# Interface substitutions in a nanobody designed against a DUF952 protein

The starting design was a 123-residue nanobody (VHH) that set all three CDRs against a DUF952 domain-containing protein from Acetobacteraceae. The target sequence may represent one domain of that protein.

Target sequence: MSQSLCHVATEADWSAAQAGEVYAPAALARDGFLHCCTEAQLGFVLARHFTGATGLLVLRFDPDRVGAAIEWVRSEPDQDPFPHLFGPLPTAAIVSATPA

Starting design: QVQLQESGGGLVQAGGSLRVSCAASGRTSSISVYAWFRQAPGKEREFLAAMPTYLEDKYGDSVRGRFTISRDYAKNSVDLQLDGLRPEDTAVYYCAALRYYRNVDDPSNYDYWGQGTQVTVSS

Predicted starting complex, target first:
């Protein structure tokens, strides 16, 4: 079975993506990639990076349906790697958008 | 175990520009927010700009439109571009880092601080 990956998005950026074919927030241009995670990593990501933030959605997508490269980056030797998506996320690859 | 080192301070004439840089080392993957503050003699530390990893950049009201925070991947640094400088911008400029996201404009929330770099703006 294919395993989905997660990306935390704002409601505004998700709404903009639904008007077109791709999800491509300003952070993609800023960073050169989208920060993603596995389902198992999601709680950690929300707690570390999004505490107190509102208006957030978890986008779950099929990594086999994205066109851009996914690189798994380990910043420290003792940490699990996180997936980075080096391009926009096609809306066709998104399988769900649920409140964070 | 994160160390922050500022550089790029100096003397500049009013109306000029300067770029200050913050190099981070150690366990930097744990950082959720990088920020810049400044402190003039006899004043409280003032919030200038923050770059959350997963959220939009934020700017202090007094510097909005003049200062720009950015990431320089070639130098592995978080930079603050200072444009339209005035004598009132004279201060020590501090880089700060926060492990867990919270109010970015409150200096008491930050876990790590650099030693500062002096910016002096002459009239």
């Amino acid at each position: 079975m294919s395993q989905s990956l997660c990306h935390v998005a704002t409601e505004a950026d998700w709404s903009a993506a639904q008007a077109g074919e791709v999800y491509a927030p300003a952070a993609l241009a800023r960073d050169g990639f989208l920060h993603c995670c596995t389902e198992a990593q999601l709680g950690f990501v929300l707690a570390r990076h999004f505490t107190g933030a509102t208006g957030l959605l978890v986008l779950r997508f099929d990594p086999d349906r994205v066109g851009a490269a996914i690189e798994w980056v380990r910043s420290e030797p003792d940490q699990d790697p996180f997936p980075h998506l080096f391009g926009p996320l096609p809306t066709a690859a998104i399988v769900s958008a649920t409140p964070a | 175990q994160v160390q922050l080192q500022e550089s790029g301070g100096g003397l500049v004439q009013a109306g000029g520009s300067l770029r200050v840089s913050c190099a981070a080392s150690g366990r930097t993957s744990s950082i959720s927010v990088y920020a810049w503050f400044r402190q003039a003699p006899g004043k409280e530390r003032e919030f200038l700009a923050a770059m959350p990893t997963y959220l939009e950049d934020k700017y202090g009201d007094s510097v909005r439109g003049r200062f720009t925070i950015s990431r320089d991947y070639a130098k592995n640094s978080v930079d603050l571009q200072l444009d339209g400088l005035r004598p009132e911008d004279t201060a020590v400029y501090y880089c700060a880092a926060l492990r867990y996201y919270r109010n970015v404009d409150d200096p008491s929330n930050y876990d790590y601080w650099g030693q500062g770099t002096q910016v002096t703006v002459s009239s």

Numbering is sequential along each chain and follows no antibody scheme. All structures, and all gains, losses and ties described here, were computed rather than measured.

In CDR1, binder R27 formed a salt bridge with target D78, and binder S29 lay against target E76. Binder S30 and S32 hydrogen-bonded to target R48, with S32 also reaching target H49.

CDR2 gathered around target R30, which touched binder M51, hydrogen-bonded to the backbone of binder P52, T53 and L55, and paired with binder D57. Binder Y54 rested among target H35, V45, H49 and F50. In CDR3, binder Y100 and Y101 met target R48 and H49, while framework Y73 lay against target D31.

Each variant was made from the running best and compared with it. Substitutions always refer to the binder.

## CDR1 and the patch around target H49

S29T left the modelled interaction about as strong as before. The serine had lain against target E76, in a loop. Threonine keeps the hydroxyl and adds a methyl group, but the variant could not be placed reliably, so its contacts did not explain the tie. The starting design remained the running best.

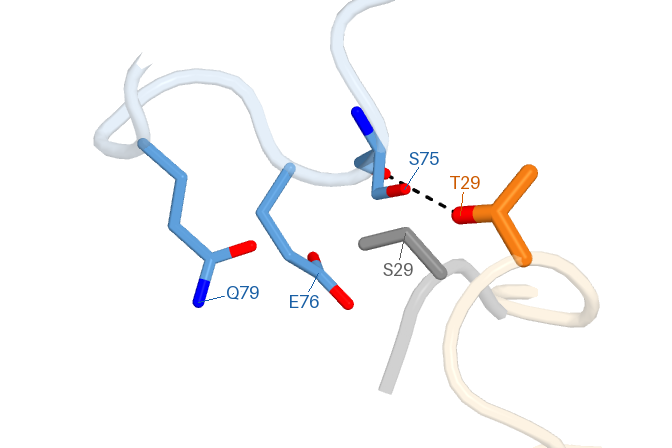
S29T is shown with target S75, E76 and Q79, with the old side chain in gray, the new one in orange and target residues in blue. Each close-up shows one of several predicted models, with close polar atoms joined by dashes; the description keeps to bonds found in a majority of the models.

Y54G, in CDR2, was computed to be unfavorable. The tyrosine had covered target H35, V45, H49 and F50, and no dependable binding geometry emerged without it. Glycine probably left this largely aromatic patch uncovered and may also have loosened the loop. The substitution was not kept.

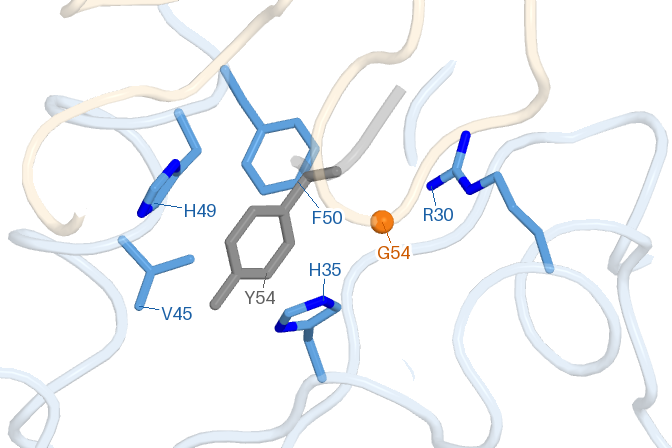
Y54G is shown with target R30, H35, V45, H49 and F50.

With S30D, in CDR1, the nanobody was predicted to bind more tightly. The serine had held target R48 through a backbone hydrogen bond. Aspartate preserved that bond and added a salt bridge to the same arginine, so complementary charge was the likely source of the gain. This variant became the running best.

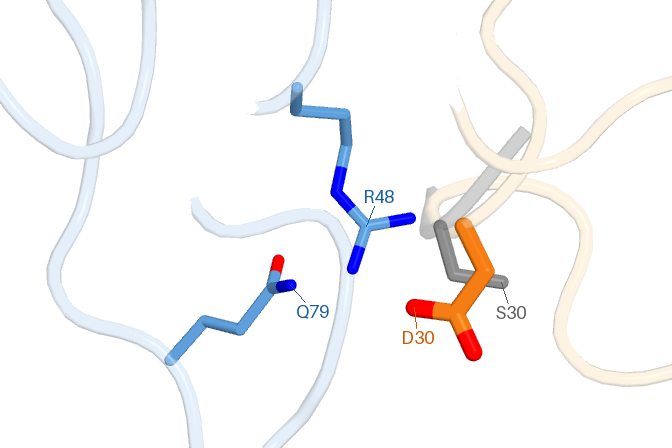
S30D is shown with target R48 and Q79.

## Combined substitutions across the CDRs

Y54D+L55I+D57S produced a large predicted loss. Binder Y54 had occupied the aromatic patch, L55 had rested on target F50, and D57 had formed a salt bridge with target R30. The position of the altered CDR2 was uncertain. Placing a short acid at the patch, branching the side chain at 55 near the backbone and removing the charge at 57 could each have contributed. None was carried forward.

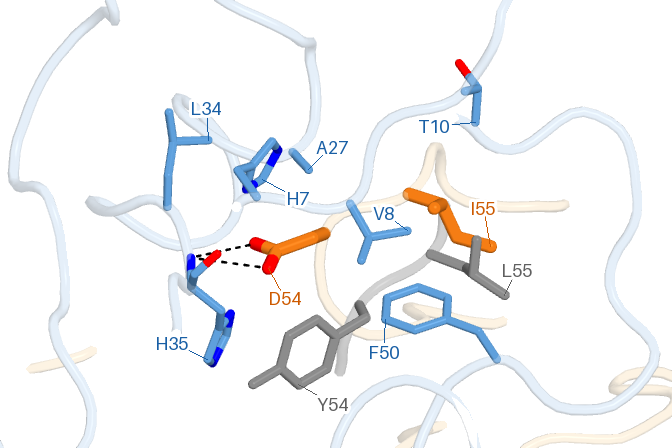
Y54D and L55I are shown with target H7, V8, T10, A27, L34, H35 and F50.

S32T+R99E+Y101N was inferior by the score and was set aside. Binder S32 had hydrogen-bonded to target H49, and binder R99 had only grazed target R48. Binder Y101 had lain against H49 and shared a main-chain hydrogen bond with R48. An acid near that arginine was chemically plausible, but any benefit may have been outweighed by losing the ring at 101 or crowding position 32. No reliable model was available to separate these effects.

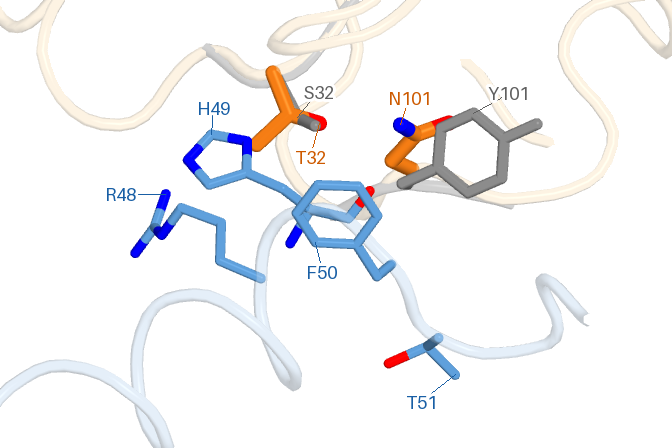
Y101N and S32T are shown with target R48, H49, F50 and T51, with the variant laid onto the earlier design's pose.

The modelled interaction also became weaker with R27T+T53S+Y54E. In the running best, binder R27 formed salt bridges with target E76 and D78, while binder T53 and Y54 both touched target H35. Threonine could not supply the charge at 27, and glutamate put an acid where a ring had been. These explanations remained tentative because the variant's placement was unresolved, and the running best was unchanged.

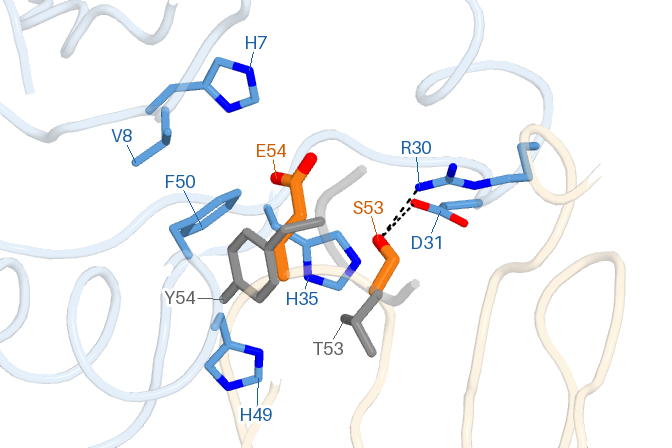
Y54E and T53S are shown with target H7, V8, R30, D31, H35, H49 and F50.

S32N+Y54E+Y100F was computed to be strongly unfavorable and was discarded. It lengthened the side chain that had hydrogen-bonded to target H49 and again put an acid at position 54. It also removed the hydroxyl of binder Y100, a residue that had hydrogen-bonded to target R48. The new contacts could not be established, and no single substitution could be blamed.

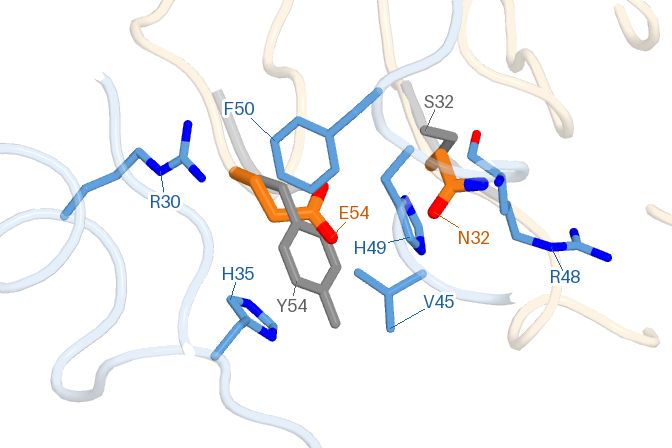
Y54E and S32N are shown with target R30, H35, V45, R48, H49 and F50, with the variant laid onto the earlier design's pose.

For S32T+D57K+R99P, much weaker binding was predicted. Lysine put a positive charge where binder D57 had paired with target R30, which would be expected to turn attraction into repulsion. Proline may have constrained CDR3 near target R48, and threonine added bulk beside target H49. No trustworthy arrangement was found to test these ideas, and the S30D design remained the running best.

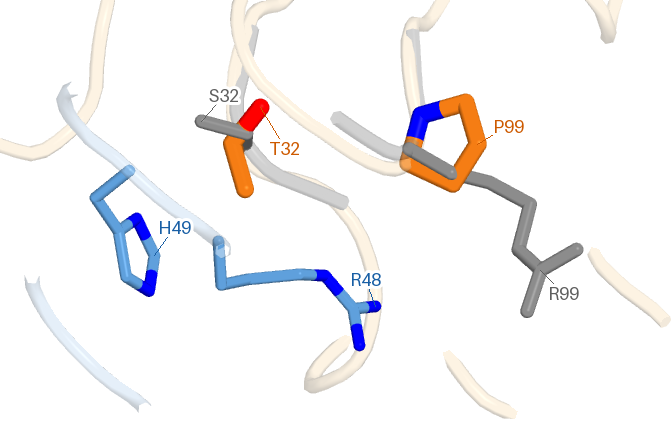
S32T and R99P are shown with target R48 and H49.

## The helical surfaces at target R30 and R48

M51Y, in CDR2, gave a large predicted gain. Methionine had simply lain against target R30. Tyrosine kept that contact and hydrogen-bonded to both R30 and target D31, while binder S32 settled against target H49. A ring tipped with a hydroxyl probably suited this charged surface because it offered both a flat face and a polar partner. The running best now carried S30D+M51Y.

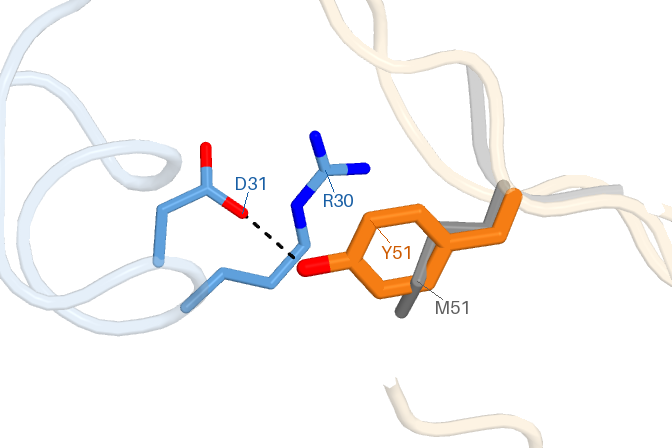
M51Y is shown with target R30 and D31.

Y54Q was markedly inferior by the score. Glutamine is more flexible and polar than the tyrosine that had spanned target H35, V45, H49 and F50, and the variant could not be positioned with confidence. With the neighboring residues as they were, the amide apparently could not stand in for the ring. The running best kept Y54.

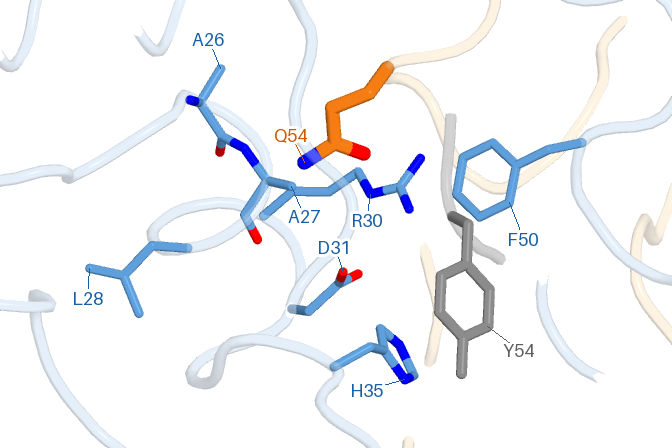
Y54Q is shown with target A26, A27, L28, R30, D31, H35 and F50, with the variant laid onto the earlier design's pose.

Y100W, in CDR3, made the modelled interaction much weaker. The tyrosine had lain along target A47 and R48 and hydrogen-bonded to the arginine. Tryptophan is larger and lacks the hydroxyl, and it may not have been accommodated in this background, although no reliable geometry confirmed that. The variant was not retained.

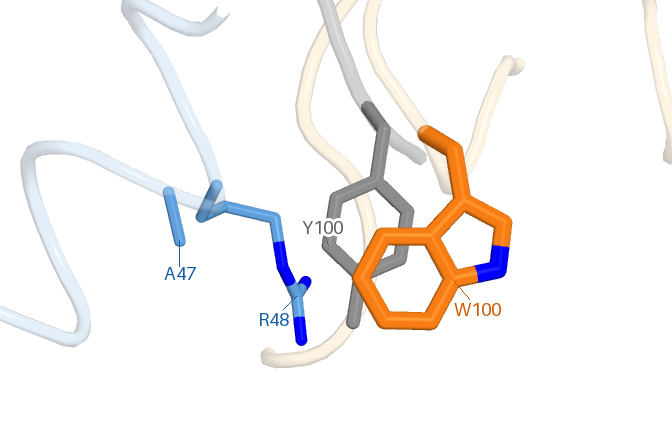
Y100W is shown with target A47 and R48.

## The acidic loop and the central patch

R27L, in CDR1, was computed to be unfavorable. Leucine still lay against target E76, but the arginine's salt bridges to E76 and D78 were gone, as was a backbone hydrogen bond between binder S29 and E76. Nonpolar contact alone seemed a poor replacement for charge pairing at this acidic loop. Binder R27 stayed in the running best.

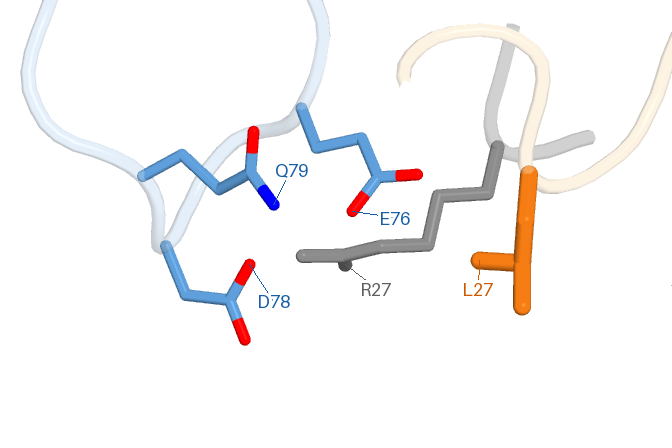
R27L is shown with target E76, D78 and Q79.

Y54G, now made in the S30D+M51Y background, gave a predicted loss. Of the patch the tyrosine had covered, glycine only brushed target F50. Binder T53 came against target H49, but binder S32 no longer rested on that histidine. The salt bridge from binder D30 and the backbone hydrogen bond from binder S29 were also lost. Emptying position 54 thus appeared to disturb CDR1 as well, and the variant was dropped.

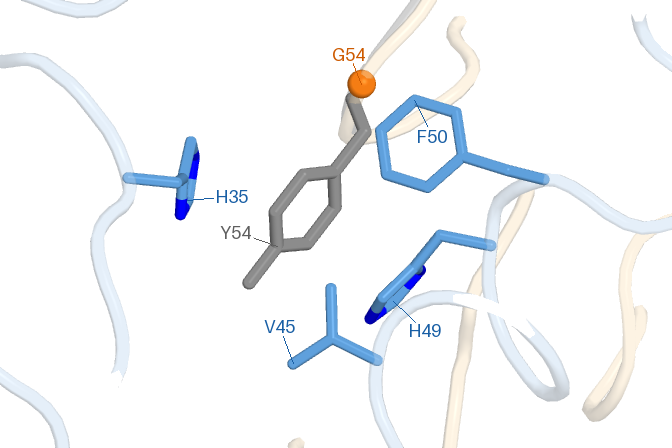
Y54G is shown with target H35, V45, H49 and F50.

T53I+Y54Q+Y100W was predicted to bind more tightly and became the running best. Binder I53 kept the backbone hydrogen bond to target R30, made another to target H35, and lay against target H49, whereas threonine had rested on H35. Binder Q54 gave up target V45 but stayed against H35, H49 and F50 and hydrogen-bonded to H49.

In CDR3, binder W100 lacked the tyrosine's hydrogen bond to target R48 but extended its contact beyond A47 and R48 to target F44. Binder Y101 also reached target F50. In exchange, binder S29 lost its backbone hydrogen bond to target E76, and binder S32 its hydrogen bond to H49.

Y54Q and Y100W had each been strongly unfavorable alone, so their effects depended on context. Isoleucine may have supplied nonpolar cover at H49 that made the glutamine acceptable. T53I was never tested alone, however, and the gain could be assigned only to the combination.

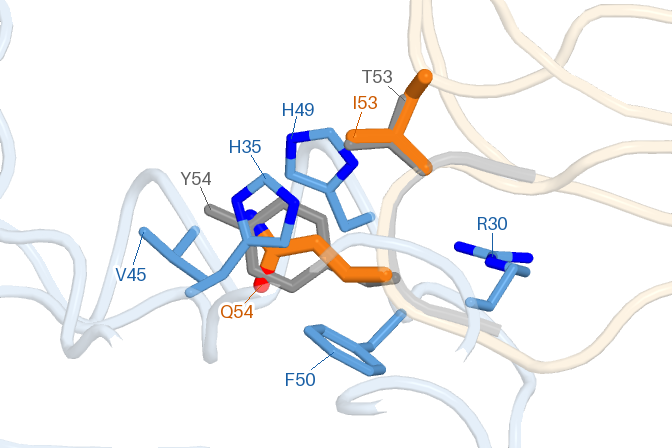
Y54Q and T53I are shown with target R30, H35, V45, H49 and F50.

With R27A, the modelled interaction became weaker. Alanine made only marginal contact with target E76 and formed no salt bridge to E76 or D78. As with leucine, the missing positive charge was the likely cause, and the arginine was kept.

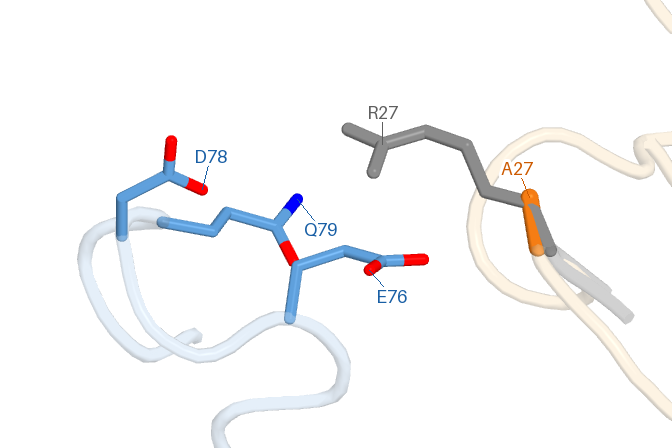
R27A is shown with target E76, D78 and Q79.

D30R+Y51M+W100Y was computed to be highly unfavorable, leaving the running best unchanged. Arginine replaced the acid that had paired with target R48, inviting repulsion. Methionine could not reproduce the tyrosine's hydrogen bonds to target R30 and D31, and position 100 lost the indole that had reached target F44. The variant's orientation was uncertain, and the loss could not be divided among the substitutions.

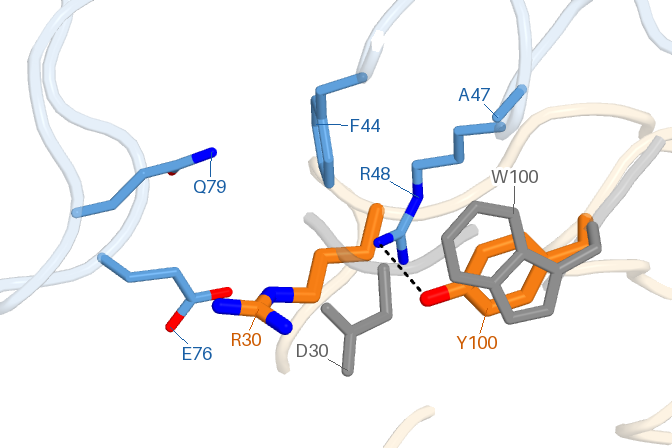
D30R and W100Y are shown with target F44, A47, R48, E76 and Q79.

## The resulting interface

The best design overall carried S30D+M51Y+T53I+Y54Q+Y100W. It was far superior to the starting design by the score, and its interface was predicted with confidence.

Final design: QVQLQESGGGLVQAGGSLRVSCAASGRTSDISVYAWFRQAPGKEREFLAAYPIQLEDKYGDSVRGRFTISRDYAKNSVDLQLDGLRPEDTAVYYCAALRWYRNVDDPSNYDYWGQGTQVTVSS

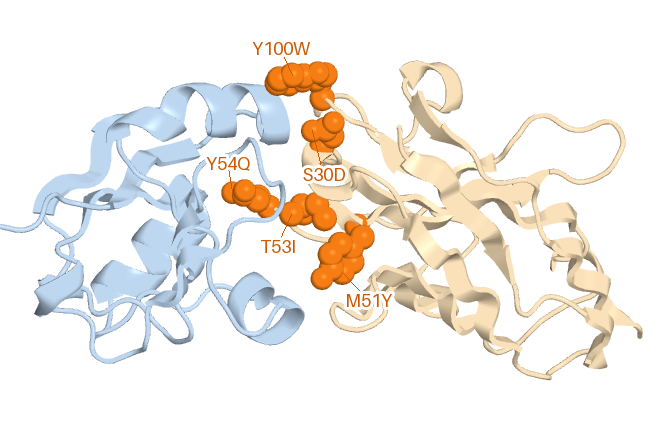
The whole final complex is shown with the target in pale blue, the binder in pale orange and the side chains that differ from the start as orange spheres.

The predictions favored charge pairing at separate parts of the target. Its E76 and D78 were best met by arginine at binder position 27, and its R48 by aspartate at position 30. Target R30 and D31 favored tyrosine at position 51, alongside the CDR2 backbone hydrogen bonds and binder D57. That aspartate was changed only in combinations, so the evidence for it was less direct.

Between these sites, the predictions favored keeping target H35, H49 and F50 covered, with binder S32, L55 and Y101 close by. Tyrosine at 54 served together with T53 and Y100. The set of I53, Q54 and W100 served better and also reached target F44, but neither Q54 nor W100 was favorable alone.

The predictions argued against glycine at 54 and against uncharged replacements at 27. Acids at 54 and positive charges at 30 or 57 appeared only in unfavorable combinations, which suggested avoiding them without establishing their individual cost.